Designing a minibinder against Mycobacterium tuberculosis KhpA

The target is the RNA-binding protein KhpA, or possibly one domain of it: SAVVVDAVEHLVRGIVDNPDDVRVDLITSRRGRTVEVHVHPDDLGKVIGRGGRTATALRTLVAGIGGRGIRVDVVDTDQ

The starting design is an 80-residue minibinder: SIAEVRRLKRAIALTKRLKTQIKPDVAKVVQDAKEEDEDEEDARENVRMLRTLLRLALEFLNELEASLKRQLAAAEAALQ

Here is the predicted structure of the unmutated complex.
């Protein structure tokens, strides 16, 4: 699997209450690469954080590991 | 193969640089969060979460470096 997917899975599983529900997919399209992070609905707020700051830090770390231009989407498992 | 050894050496070097670079990047996000929050309790909670993410990222990068070094040793042994 892609190193960035493994990294994101590690990071997100480490901060949520429901780590077994975490799923991370790498989506490649004409617009580039997106890491799609699925979490239990009760954990969505933890991953986003107040003012989106946790998600921002996550994106910063992902850009460092996976390269510039890689996007991160956090979605709940209802999707 | 010699090409595999080269790739692994470059990956290890990159991993080491990422470990050095990631602390200042996260520190900037932490500082920005402190400046945006009006409530000191909220700011402390944000800083704790961001520090947790940094610790987890460094744990991952340490484990990755160790794995790459094992792969390099195996690749070098295969050349002999």
């Amino acid at each position: 699997s892609a190193v960035v997917v493994d990294a994101v899975e590690h990071l997100v599983r480490g901060i949520v209450d429901n780590p077994d529900d975490v799923r991370v997919d790498l989506i490649t399209s004409r617009r580039g690469r997106t890491v799609e992070v699925h979490v239990h609905p009760d954990d969505l707020g933890k991953v986003i954080g107040r003012g989106g700051r946790t998600a921002t830090a996550l994106r910063t770390l992902v850009a460092g590991i996976g390269g510039r231009g890689i996007r991160v989407d956090v979605v709940d498992t209802d999707q | 193969s010699i090409a595999e050894v080269r790739r692994l050496k470059r990956a290890i070097a990159l991993t080491k640089r990422l470990k050095t670079q990631i602390k200042p990047d996260v520190a900037k996000v932490v500082q920005d969060a402190k400046e945006e929050d009006e409530d000191e309790e909220d700011a402390r909670e944000n800083v704790r979460m961001l520090r947790t993410l940094l610790r987890l990222a460094l744990e991952f990068l340490n484990e990755l470096e160790a794995s790459l070094k094992r792969q390099l040793a195996a690749a070098e042994a295969a050349l002999q």

Two binder helices lie across a mostly helical site. The target offers nonpolar residues, including V3, L11, I15, A57, L61 and I65, alongside polar H10 and positively charged R50 and R53.

All structures and outcomes here come from computation, and no affinity has been measured. Each mutant of the binder is compared with its parent, the best design so far, and its mutations are carried forward only if it does better.

1. What does V26M do in the first helix, where valine rests against target L61? The modelled interface improves greatly, and this mutant becomes the parent. Methionine keeps that contact and reaches target A57, while binder N46 gains a hydrogen bond to the backbone of target R50. The longer, flexible side chain probably fills space that valine leaves open.

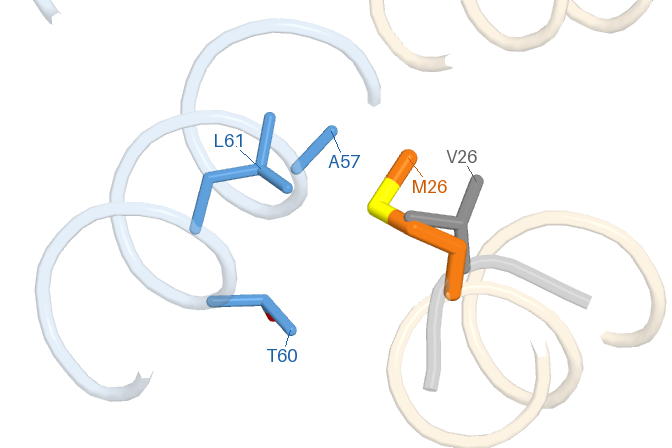
V26M is shown with the old side chain in gray, the new one in orange, and target A57, T60 and L61 in blue. Dashes in these pictures mark polar contacts in a single prediction; the text goes by what most predictions agree on, which may be fewer bonds.

2. How do D25Y and F60V fare together, when the aspartate grazes target T60 and the second-helix phenylalanine lies against target V3, D6, A7 and H10? The pair is computed to be strongly unfavorable. No reliable pose emerges, so the new contacts are unknown. Losing the broad aromatic ring is a plausible cause, though the tyrosine may contribute.

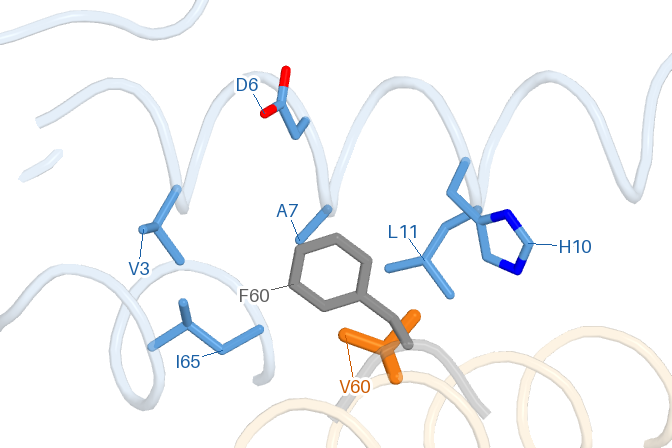
F60V is shown with target V3, D6, A7 and H10.

3. Does L14R matter, given that this first-helix leucine has no stable contact with the target? The modelled interface improves, and the mutation is kept. Arginine hydrogen-bonds to the backbone of target I65, and binder E59 gains a hydrogen bond to target H10. A long hydrogen-bond donor likely suits the exposed backbone near the end of the target helix.

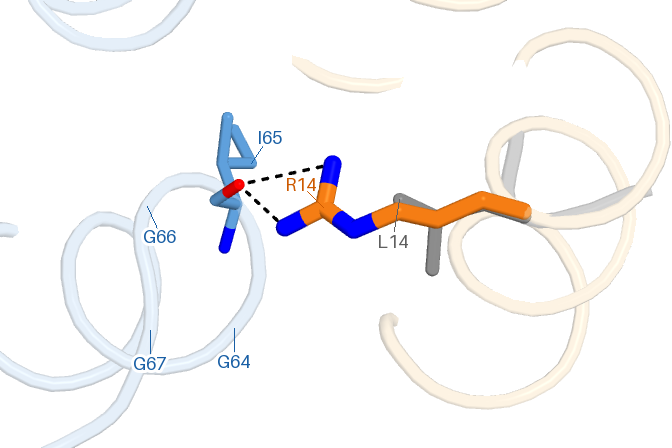
L14R appears beside target G64, I65, G66 and G67.

4. In the second helix, binder N46 hydrogen-bonds to the backbone of target R50 and touches target R53, while binder L56 covers target H10, L11 and G14. What follows from N46G with L56A? The modelled interface deteriorates sharply. Glycine makes no lasting contact, and alanine retains only its backbone hydrogen bond to target H10 and its contact with target L11. Either truncation, or both, could be responsible.

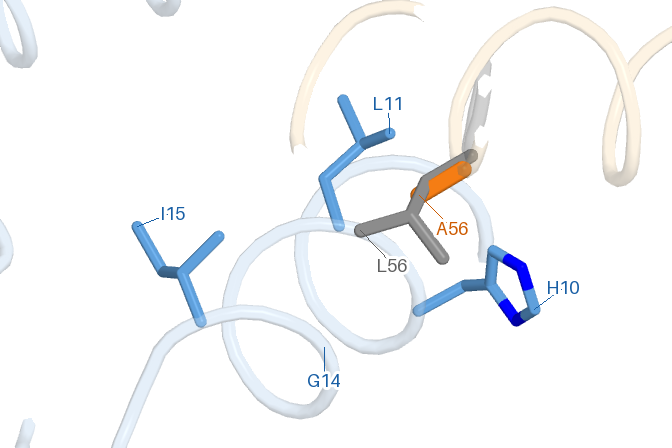
L56A is drawn with target H10, L11, G14 and I15.

5. What about D32Q with A33S, late in the first helix, where the aspartate brushes target R53 and the alanine sits against it? The modelled interface is essentially unchanged, so the parent stays. Glutamine and serine reproduce the old contacts, suggesting that their polar groups find nothing further to hold.

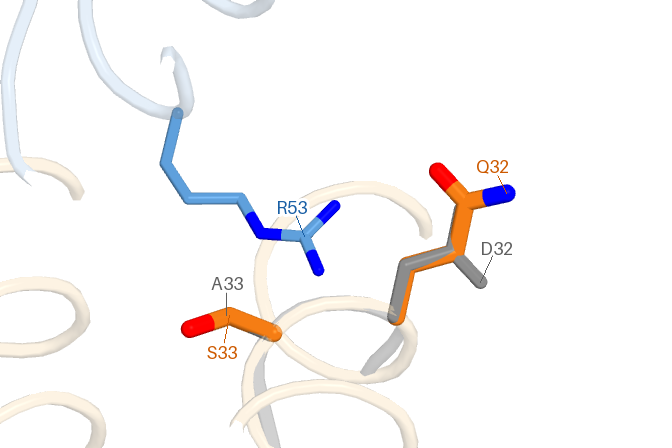
D32Q and A33S are shown with target R53.

6. How does D32Y compare, replacing the same marginal contact with target R53? It is computed to be about neutral. Tyrosine also only skims the arginine, and elsewhere binder E36 loses its salt bridge while binder R14 gains a hydrogen bond. Position 32 seems too peripheral for these substitutions to matter much.

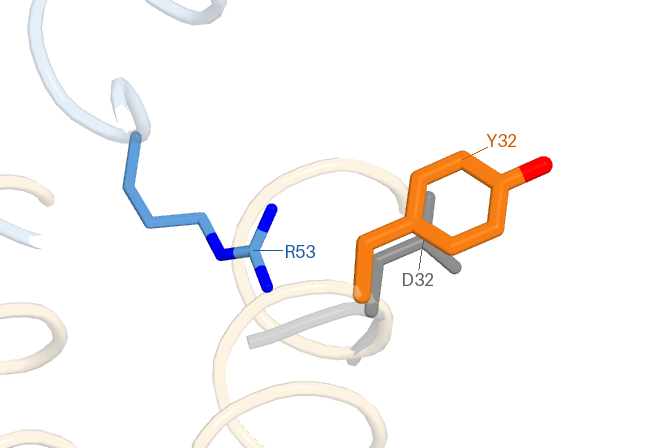
D32Y appears with target R53.

7. Binder D42, in the second helix, leans on target R50 and forms a salt bridge with it. What does D42Y bring? The mutation is computed to be unfavorable. Tyrosine still touches the arginine but cannot pair with its charge, and binder N46 loses its hydrogen bond. Binder D37 picks up a salt bridge to target R50, apparently without making up the difference.

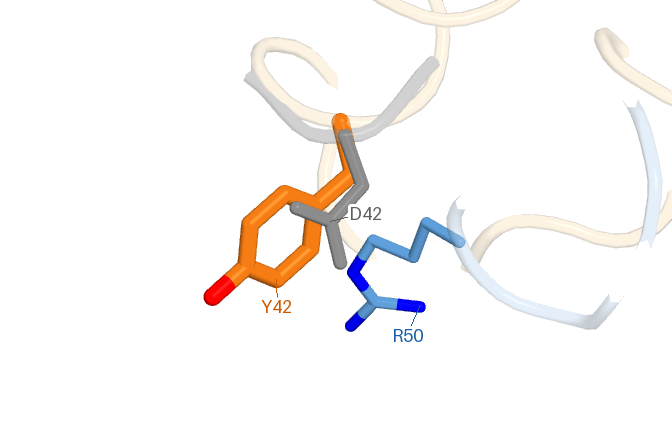
D42Y is drawn beside target R50.

8. What happens when N46Q lengthens the amide side chain that meets the backbone of target R50 and lies against target R53? The modelled interface deteriorates. Glutamine keeps the hydrogen bond and adds another to target T54, but binder R14, V29 and A33 lose contacts. The extra length may shift how the first helix sits.

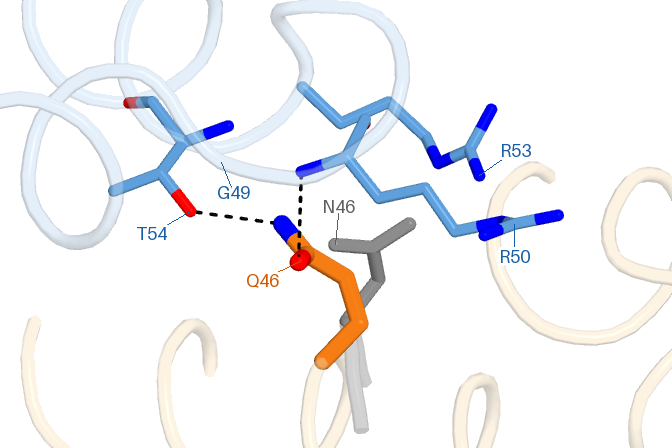
N46Q is shown among target G49, R50, R53 and T54.

9. How does the design respond to E59L, at a second-helix glutamate that hydrogen-bonds to target H10? This change is computed to be unfavorable. Leucine finds no consistent partner, and binder I22 and M26 both lose touch with target L61. The histidine probably suits a polar neighbor here, since leucine's side chain cannot hydrogen-bond.

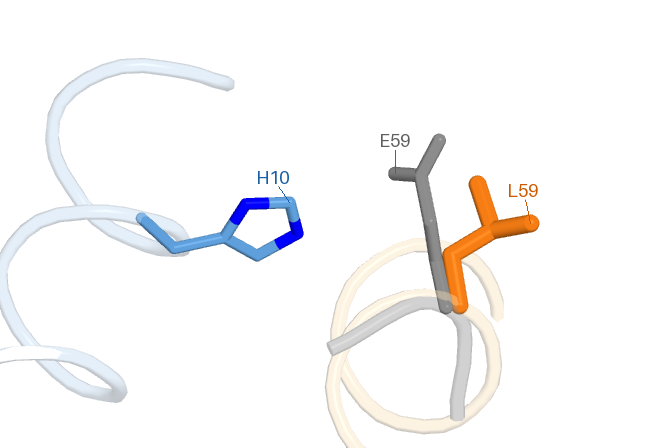
E59L appears with target H10.

10. What comes of L18I with A33I in the first helix, where leucine meets target G64 and I65 and alanine meets target R53? The modelled interface improves, and both mutations pass into the parent. Each isoleucine keeps its predecessor's partners, while target A57 gains contact with binder L50 and loses it with binder V29. The branched side chains may fit more snugly, but neither can be credited alone.

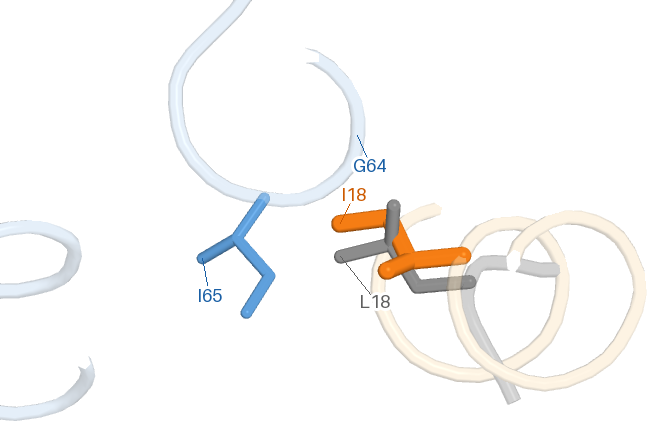
L18I is drawn with target G64 and I65.

11. In this parent, binder D25 rests on target T60. Does D25T make a difference? The modelled interface holds about level, and the mutation is not kept. Threonine makes only glancing contact with target T60, so the aspartate's charge and packing appear to contribute little.

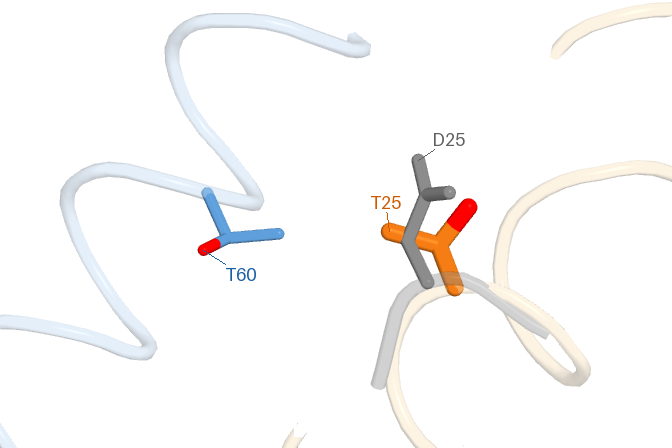
D25T is shown beside target T60.

12. What does F60N do on its own, replacing the ring that spans target V3, D6, A7 and H10? The modelled interface deteriorates severely, and the binder can no longer be placed with confidence. Together with the mutant containing F60V, this suggests that the patch needs a large nonpolar side chain.

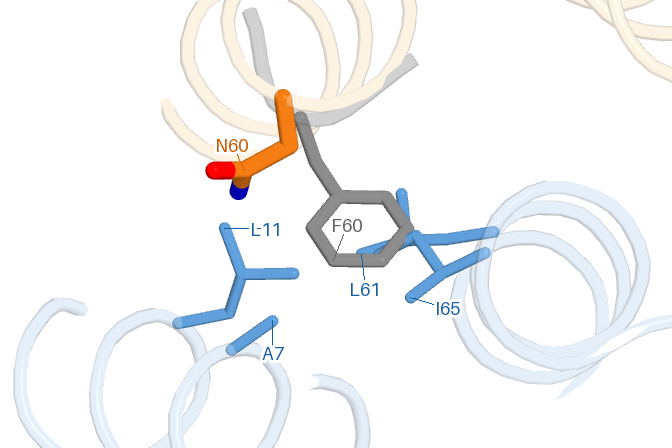
F60N is shown with target A7, L11, L61 and I65, with the old binder superimposed on the new pose.

13. And M49H, where the second-helix methionine contacts target I15 and T54? The computed result is about even, leaving the parent in place. Histidine only brushes target T54, while binder V29 gains contact with target T60. The contacts do not clearly explain why the lost packing costs so little.

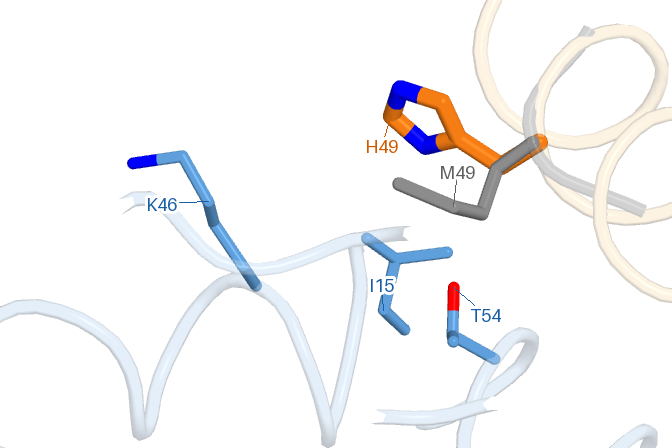
M49H appears with target I15, K46 and T54.

14. How does N46Q fare alongside L56R, changing both the asparagine at target R50 and R53 and the leucine over target H10, L11 and G14? The combination is computed to be highly unfavorable. Glutamine now touches target R50 and hydrogen-bonds to target R53, which loses its salt bridge with binder D37. The new arginine keeps leucine's neighbors and hydrogen-bonds to target H10. Since N46Q alone costs less, albeit in an earlier parent, placing a charge on this largely nonpolar patch probably adds to the penalty.

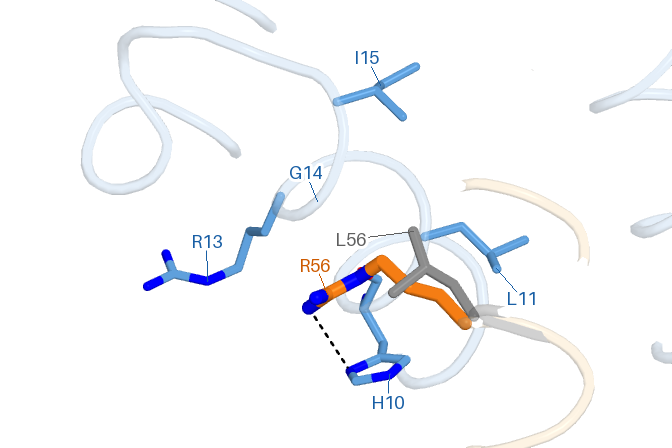
L56R is drawn among target H10, L11, R13, G14 and I15.

15. What is the effect of L50S, at a second-helix leucine that touches target A57? The modelled interface improves slightly, and the mutation is kept. Serine scarcely reaches target R53 and A57, but binder V29 now settles against target A57 and T60. The smaller residue may give the first helix room to approach.

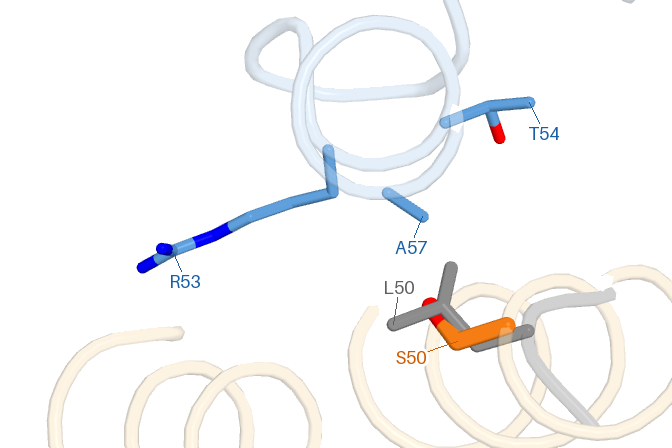
L50S is shown with target R53, T54 and A57.

The best design overall carries L14R, L18I, V26M, A33I and L50S, and its confidently modelled interface improves greatly on the start: SIAEVRRLKRAIARTKRIKTQIKPDMAKVVQDIKEEDEDEEDARENVRMSRTLLRLALEFLNELEASLKRQLAAAEAALQ

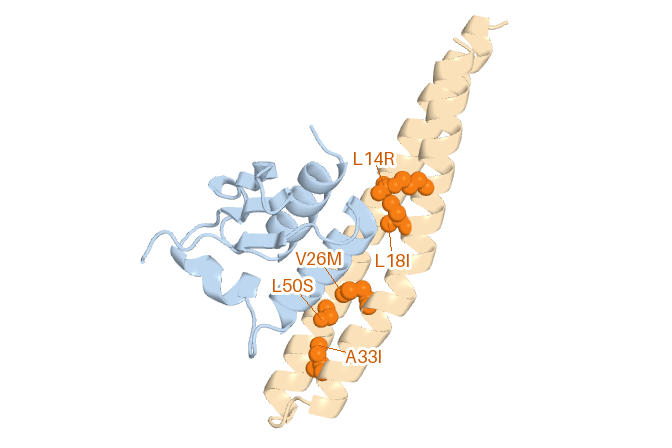
The final complex is shown with the target in pale blue, the binder in pale orange, and side chains that differ from the start as orange spheres.

Against KhpA, the predictions favor a nonpolar binder face with polar groups at its edges. On the first helix, that means methionine at 26 reaching target A57, T60 and L61, supported by aliphatic residues at 18, 22, 29 and 33, with arginine at 14 bonding to the target backbone. On the second, they favor a large aromatic at 60 and, judging only from paired mutations, leucine at 56. The preferred polar partners are asparagine at 46, glutamate at 59 for target H10, and aspartate at 42 for target R50, while binder E36 and D37 pair with target R53.

Binder positions 25, 32 and 49 tolerate some change, and serine has a small predicted edge at 50. The predictions argue against shrinking 60, lengthening 46, or trading the acids at 42 and 59 for bulky uncharged residues, and probably against making 56 small or charged.